Substitutions in a nanobody modelled against a Marinilabiliales cAMP-binding domain

The starting design is a 123-residue nanobody (VHH) that lies across a helix and the neighbouring strands of its target, a Marinilabiliales cAMP-binding domain of the kind found in CRP or in the regulatory subunits of cAMP-dependent protein kinases. All structures and changes in binding described here are computed, and none has been checked by experiment.

Target: MEDFSVLFSYFEKIGNRKLTDTEKAEIVSVFRKETFNKKQRIFNAGDENTRHYYIEKGLLRMYIIDQSGKEFNLLFGKERQWLGDLGTPATTSYYLEAVEKTTVFSISESAFAAIMSKYTELSSNIRRSYIFLQKRFVAILSKTAEENYEELLNNDPDLVQRLPQYHISSYLGVTPVFLSKIIAKKARKRD

Starting design: QVQLVESGGGLAQAGGSLRLSCAASGRTSDNTLMAWFRQPPGKEREFVAAGFWSIGLTYYADSVKGRFTISRDNAKNTVYLQMNSLKPEDTAVYYCAALSLFGTSDEERLVYWGQGTQVTVSS

Co-folded model of the target and the binder:
Amino acid sequence: MEDFSVLFSYFEKIGNRKLTDTEKAEIVSVFRKETFNKKQRIFNAGDENTRHYYIEKGLLRMYIIDQSGKEFNLLFGKERQWLGDLGTPATTSYYLEAVEKTTVFSISESAFAAIMSKYTELSSNIRRSYIFLQKRFVAILSKTAEENYEELLNNDPDLVQRLPQYHISSYLGVTPVFLSKIIAKKARKRD
Amino acid sequence: QVQLVESGGGLAQAGGSLRLSCAASGRTSDNTLMAWFRQPPGKEREFVAAGFWSIGLTYYADSVKGRFTISRDNAKNTVYLQMNSLKPEDTAVYYCAALSLFGTSDEERLVYWGQGTQVTVSS
């Protein structure tokens, strides 16, 4: 039997109430528990009707690729976070990939819309992720890469520890060599 | 490489409106983040507005929310800043910026800047 307790706890927290057995059965009927291996691609740009993902354990990245194959990491998702194409288009412009072995609860776009209509607090929770993305773009435009790295390290040191440096450099929009210089400079200052 | 040219600056009265244009030449895409910054007299450059249209994102500094609107005309490769309800505090040189998320070499700049356009708002 698949364990949905993490997902039930999430819905109970946002609704501030216990779920009935009927509601639990409804949730189990529309969500799929899935496991992705490290580096497994979950969806690709051009895919239709991509799903939304609530992360039980692990780490996902959502990114875009240019014509030369260079990647830019837009968002990361880890435990108890949602990730997916929140713009809800028929086709996605993004890639979604597991950075480490990851277990999720996935839901179709149509079932997601129905669930959001029933659990209106879910809609507010998703909007907070959108606001975070806005703040991220402003920071990239207005701050140095060193300042952006410092903020990432201060705000989410777990994420920095779990990610390979080339994913961090792609997230900051700098080369791995440049990121190495930032890290070395900060190590000297701590001495 | 991207080159940016701002236009549409000038004199306005408090409460008036101006529309700034930023024409981009060279390669841009929906994956290019476009922004407006301004430098008031004797002050450091500050953020005004940004757009990243591939994901439908726009964002504004608190000081301009509800008064300024950023928009894009993809056919003309041009970004606009509609400035309404202008205040003397909005007096500044306005700069367009583009963030190229994808360099073609290790030396590609992440941010390209225009030369700026003067906006003066009299009280």

Residues are numbered sequentially along each chain, without an antibody numbering scheme. On the target helix, binder L33 (CDR1) meets F137 and L141, framework F37 and F47 meet L141 and V138 respectively, Y59 (CDR2) meets Q134, and L99 (CDR3) meets I140 and L141. Binder F52, L101 and F102 cover the target strands around I64 and F72. The backbone of binder G103 hydrogen-bonds to target K70, and binder L110 rests against target G173. Each variant is made from, and compared with, the best design so far, called the baseline.

The first variant combines L33Y in CDR1 with D106S in CDR3. Binder L33 sits against target F137 and L141, while D106 only grazes target T175. The pair is predicted to impair binding. The variant cannot be placed reliably, so its contacts are unknown. Tyrosine may be too bulky for the hydrophobic site at 33, but the two effects cannot be separated.

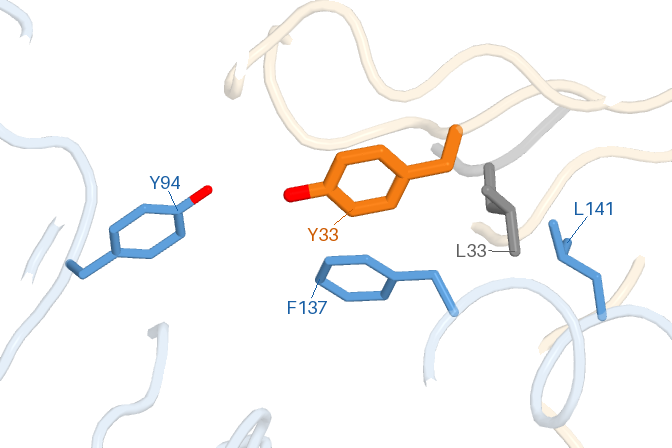
L33Y near target Y94, F137 and L141, with the old side chain in gray, the new one in orange and target residues in blue. The close-ups each come from a single predicted structure, whose polar contacts are dashed; the text goes by what most predictions agree on, which may be fewer bonds.

Y59K replaces the CDR2 ring that lies against target Q134. Predicted affinity is much lower, and no dependable binding mode emerges. A flexible, charged lysine is probably a poor substitute for a flat ring on this helix face.

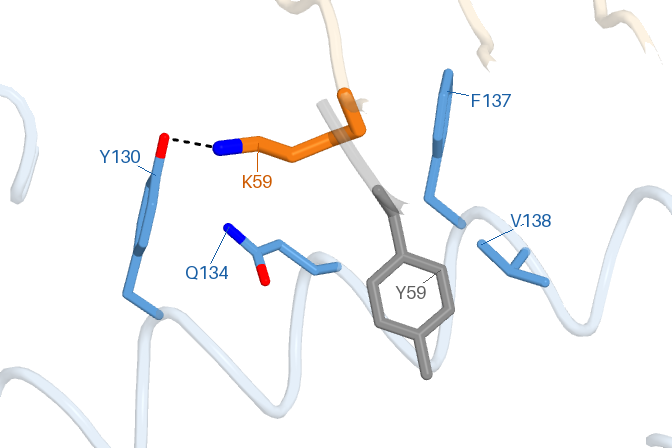
Y59K with target Y130, Q134, F137 and V138.

L33Y is next paired with D106L, again altering the leucine on target F137 and L141 and the aspartate at the edge of target T175. This variant is expected to be a much weaker binder, and its placement is uncertain. It differs from the first variant only at 106, suggesting that leucine suits that position less than serine does.

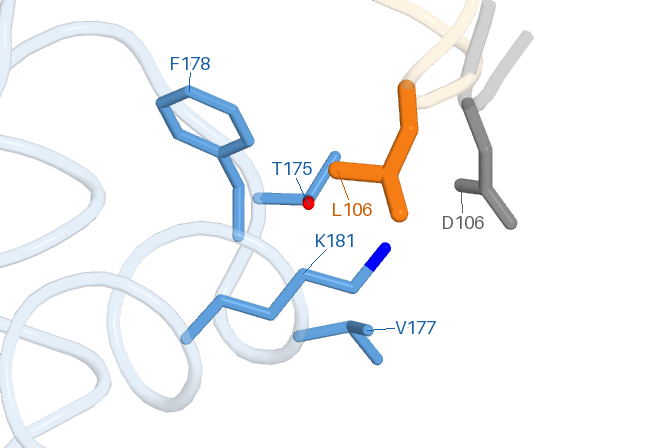
D106L near target T175, V177, F178 and K181, with the variant laid onto the earlier design's pose.

L33E and L99R put charges in place of two binder leucines that share target L141, with L33 also touching target F137 and L99 target I140. Together they are expected to hurt binding. No trustworthy complex is obtained. Burying charge against a hydrophobic patch is a likely cost, although neither substitution is tested alone.

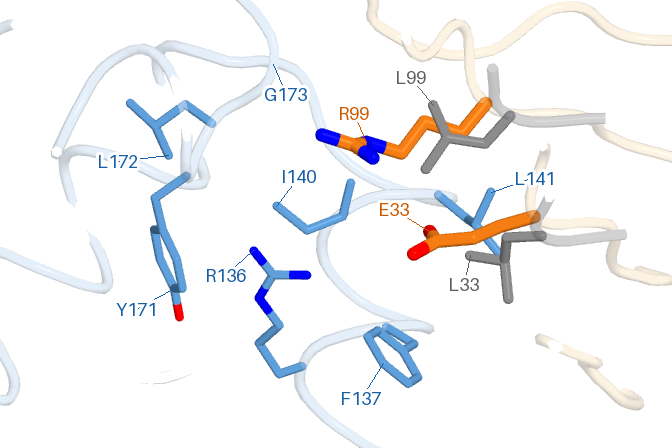
L99R and L33E around target F137, I140 and L141.

D106Y changes only the CDR3 aspartate that brushes target T175. Predicted affinity is lower, and the model does not settle on a pose. So light a contact does not explain the loss; the small, acidic residue may help to shape the loop.

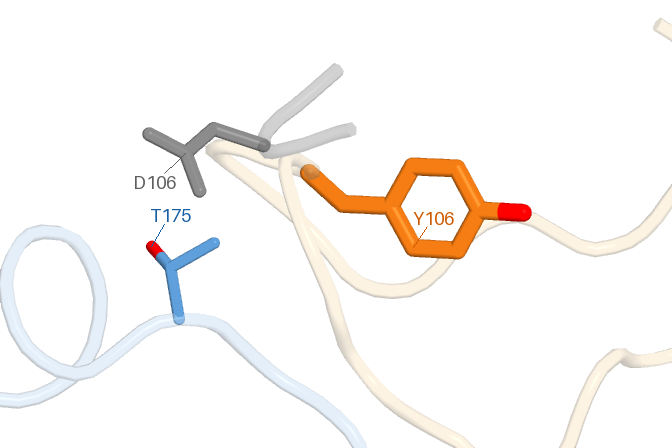
D106Y beside target T175.

L99D and F102Y both lie in CDR3, where L99 contacts target I140 and L141, and F102 contacts target I64, D66, K70, E71 and F72. The combination is predicted to impair binding severely. The resulting arrangement is unreliable. Each substitution adds polarity to a nonpolar contact residue, so either or both could be responsible.

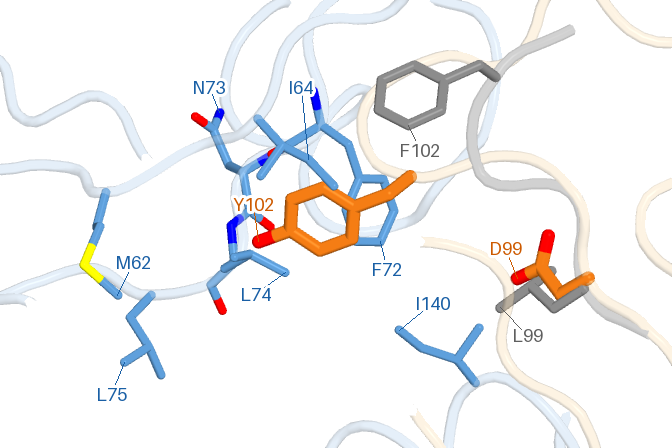
F102Y and L99D near target I64, F72, L74 and I140, with the variant laid onto the earlier design's pose.

T28I alters a CDR1 residue that has no persistent contact with the target. It is predicted to improve binding and becomes the baseline. I28 makes no lasting contact either, but CDR3 gains some: binder E108 hydrogen-bonds to the backbone of target A145, and binder R109 meets target I140 and bonds to the backbone of target K143. Any benefit is presumably indirect, and the contacts do not show how it arises.

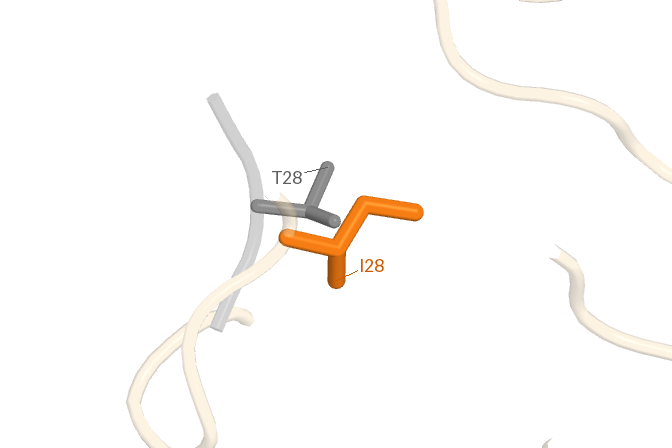
T28I, with no target residue close enough to be drawn.

On this baseline, L101M exchanges the CDR3 leucine that touches target F72. The variant is expected to be a far weaker binder, and it has no well-defined position on the target. Since methionine is also hydrophobic, the branched, less flexible shape of leucine may be what matters.

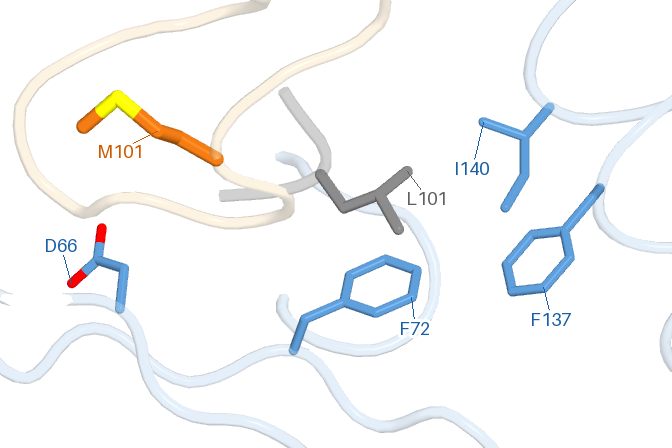
L101M near target D66, F72, F137 and I140, with the variant laid onto the earlier design's pose.

F52W in CDR2 is combined with R109N in CDR3. Binder F52 now bridges target I64 and F137, while R109 hydrogen-bonds to the backbone of target I140 and K143 and lies against target I140, G173 and V174. Predicted affinity falls sharply, and no credible pose is found. Tryptophan could crowd its site, and asparagine may be too short to reach the arginine's partners.

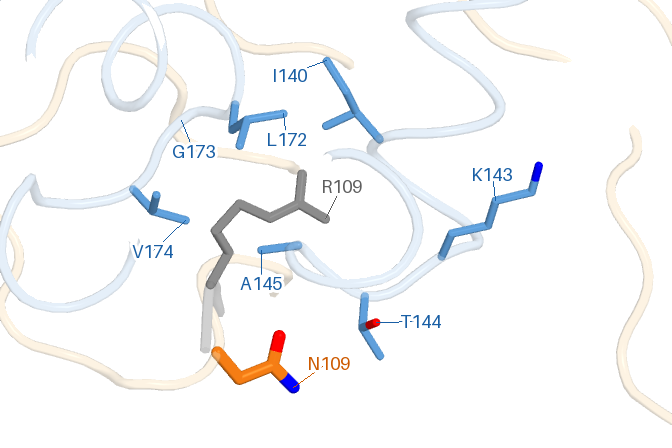
R109N near target I140, K143, G173 and V174, with the variant laid onto the earlier design's pose.

D106W acts on an aspartate that, in this baseline, hydrogen-bonds to target T175, touches target V177 and bonds through its own backbone to target K181. The substitution is expected to hurt considerably. Its contacts cannot be assigned with confidence. As with tyrosine, a large ring seems a poor replacement for this small polar side chain.

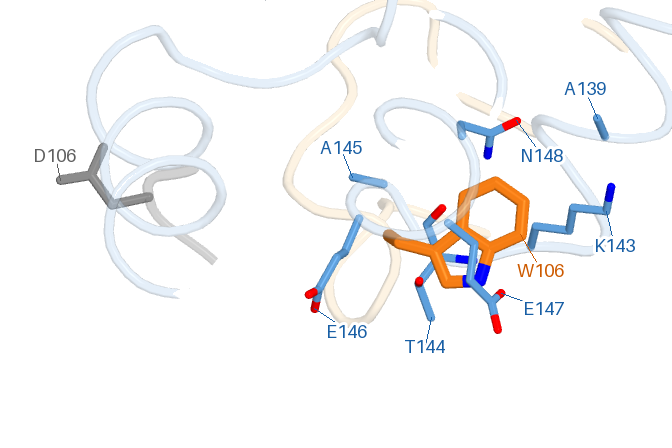
D106W near target K143, T144, A145 and E146, with the variant laid onto the earlier design's pose.

D106G and E107M remove two adjacent CDR3 charges, the aspartate bonded to target T175 and a glutamate in marginal contact with target F178. The variant is expected to be a much weaker binder and is not placed convincingly. Losing the aspartate's hydrogen bond or loosening the loop could contribute, but so could the methionine.

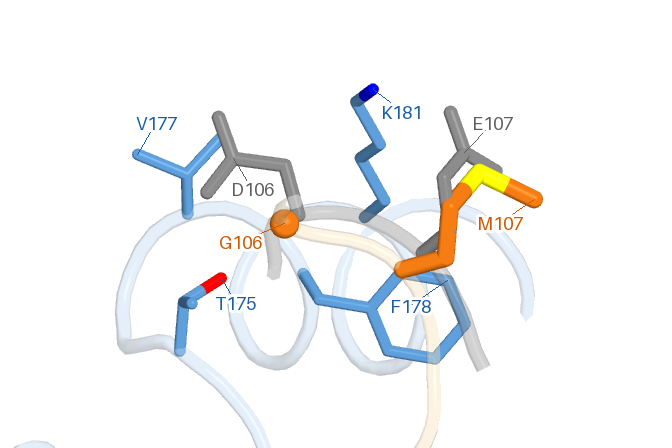
D106G and E107M with target T175, V177, F178 and K181.

T58K changes a CDR2 residue that just reaches target Q134, and the accompanying R109L removes the arginine bonded to the backbone of target I140 and K143. They are predicted to impair binding strongly, and the pose is left unresolved. A leucine side chain cannot donate those hydrogen bonds, which is a plausible cause, although R109 is never changed in isolation.

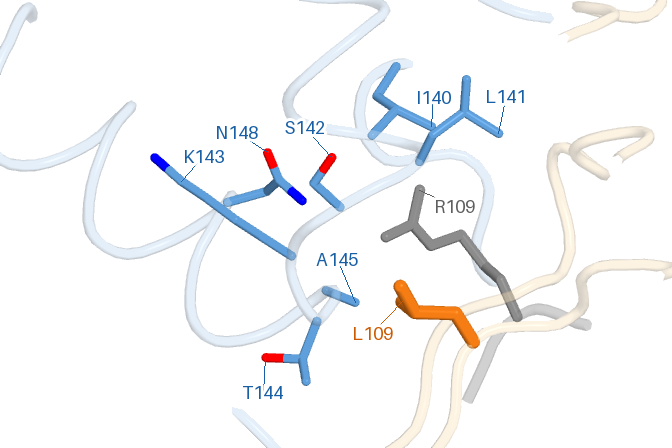
R109L near target I140, K143, T144 and A145, with the variant laid onto the earlier design's pose.

Y59F removes the hydroxyl from the CDR2 ring, which in this baseline contacts target Q134 and V138. Predicted affinity is much higher, and the substitution is carried forward. F59 keeps target Q134 and exchanges target V138 for L133 and F137. Binder L57 loses its contact with target F137, while binder R109 gains one with target A145. Without the hydroxyl, the ring can probably settle into a more hydrophobic part of the helix, a preference that also fits the result with lysine.

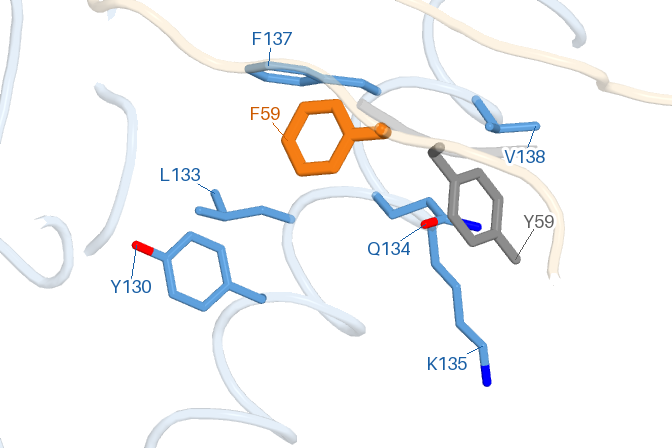
Y59F with target Y130, L133, Q134, F137 and V138.

T104R and V111A follow in CDR3. Binder T104 has only glancing contact with target K70 and T175, and V111 rests on target L141. The pair is expected to help and joins the baseline. R104 hydrogen-bonds to the backbone of target E71 and extends along target S170, V174 and T175, while A111 still touches target L141. Binder F37 gains target V138 and S142, and binder S105 forms a backbone-to-backbone bond with target G173. In exchange, binder L101 leaves target I140, D106 leaves target V177, and a backbone bond from S105 to target T175 is lost. The arginine may tie two parts of the target together, and the smaller alanine may let the framework approach, but neither can be credited alone.

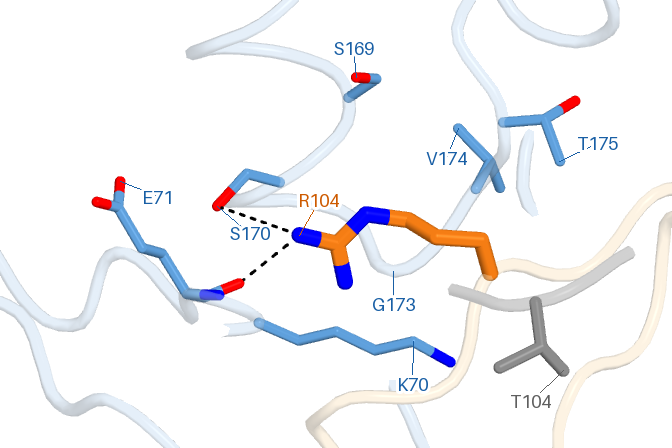
T104R with target E71, S170, V174 and T175.

S105G removes the side chain of a CDR3 residue whose backbone, as the current baseline is modelled, bonds to the backbone of target G173 and T175. It is predicted to impair binding. G105 retains a backbone bond to target T175 but not to G173, and binder R104 loses target S170 and T175. Added flexibility probably lets this stretch of the loop slip.

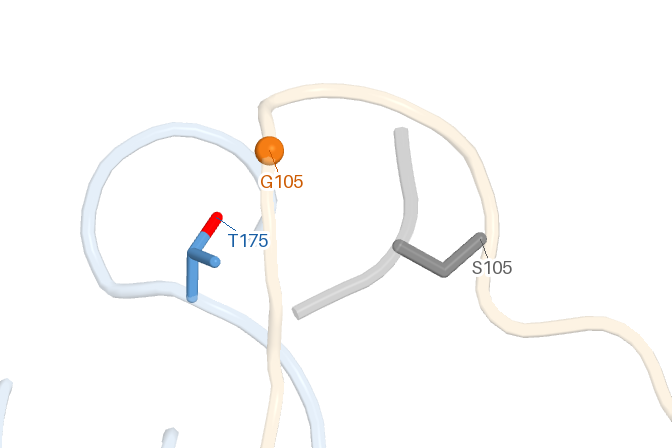
S105G beside target T175, with the old binder laid onto the new pose.

S105D puts a charge at the same serine, next to target G173 and T175. Predicted affinity is much lower. D105 hydrogen-bonds to target T175 and touches target V177, but the backbone pairing disappears and the nanobody shifts. Binder F102 gains target S170, G173 and V174, whereas binder F37, I55 and T58 lose target S142, S93 and Y130, respectively. As with glycine, disturbing the backbone pairing appears costly, and the new contacts do not seem to compensate.

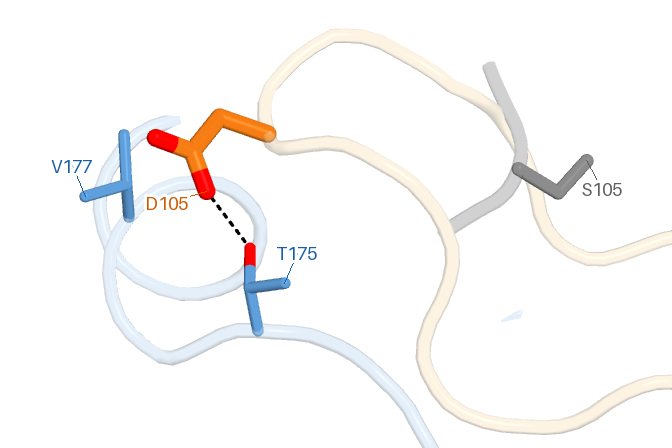
S105D with target T175 and V177, with the old binder laid onto the new pose.

F102Y, now on its own, adds a hydroxyl to the CDR3 ring that contacts target I64, I65, D66, K70, E71 and F72. The variant is expected to be a much weaker binder. Y102 keeps target D66, K70 and F72 but loses I64, I65 and E71. The hydroxyl probably prevents the ring from seating fully against the strands, which may also have contributed when it was paired with L99D.

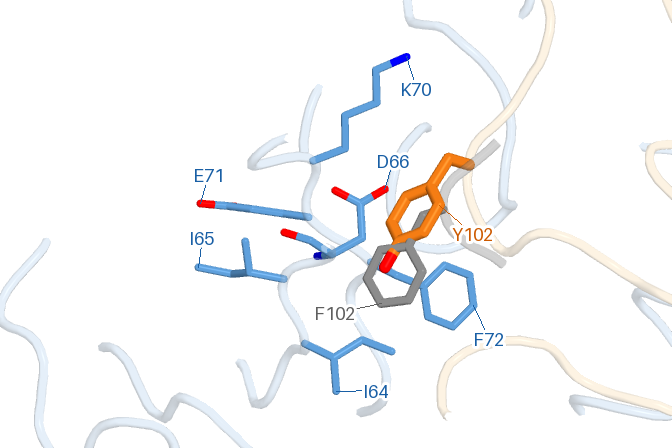
F102Y with target I64, I65, D66, K70, E71 and F72.

The best design overall carries T28I, Y59F, T104R and V111A. It is predicted to bind much more strongly than the starting design, and its interface is modelled with confidence.

Final design: QVQLVESGGGLAQAGGSLRLSCAASGRISDNTLMAWFRQPPGKEREFVAAGFWSIGLTFYADSVKGRFTISRDNAKNTVYLQMNSLKPEDTAVYYCAALSLFGRSDEERLAYWGQGTQVTVSS

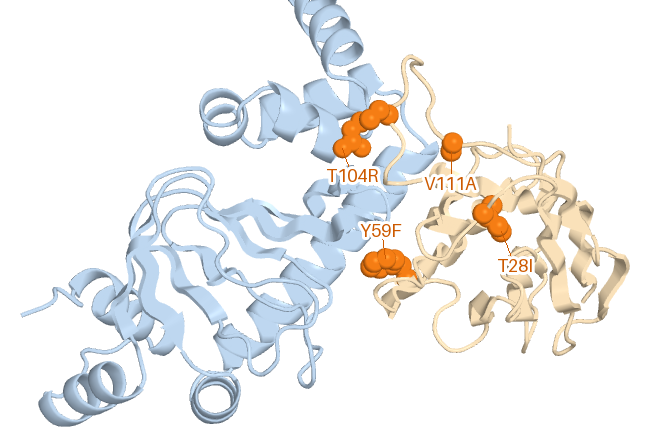
The final complex, with the target in pale blue, the binder in pale orange and side chains that differ from the start as orange spheres.

The predictions favor a binder that covers the target helix from Y130 to L141 with nonpolar side chains. Phenylalanine at binder position 59 gives the clearest gain, and the best design keeps L33, F37, F47 and L99 on the same face. On the target strands around I64 and F72, the models prefer binder L101 and F102 as they stand, with F52 bridging to the helix. The target's G173 to T175 loop appears to suit backbone hydrogen bonding from binder S105. Arginine at 104 is favored together with alanine at 111, and binder E108 and R109 bond to the target backbone between S142 and E146. Isoleucine at binder position 28 is favored without touching the target.

The predictions argue against charge on the hydrophobic helix face, a hydroxyl on the rings at binder positions 59 and 102, methionine at 101, and glycine or aspartate at 105. Every variant that replaces binder L33, L99, D106 or R109 is also predicted to bind less well, although only D106 among these is changed alone.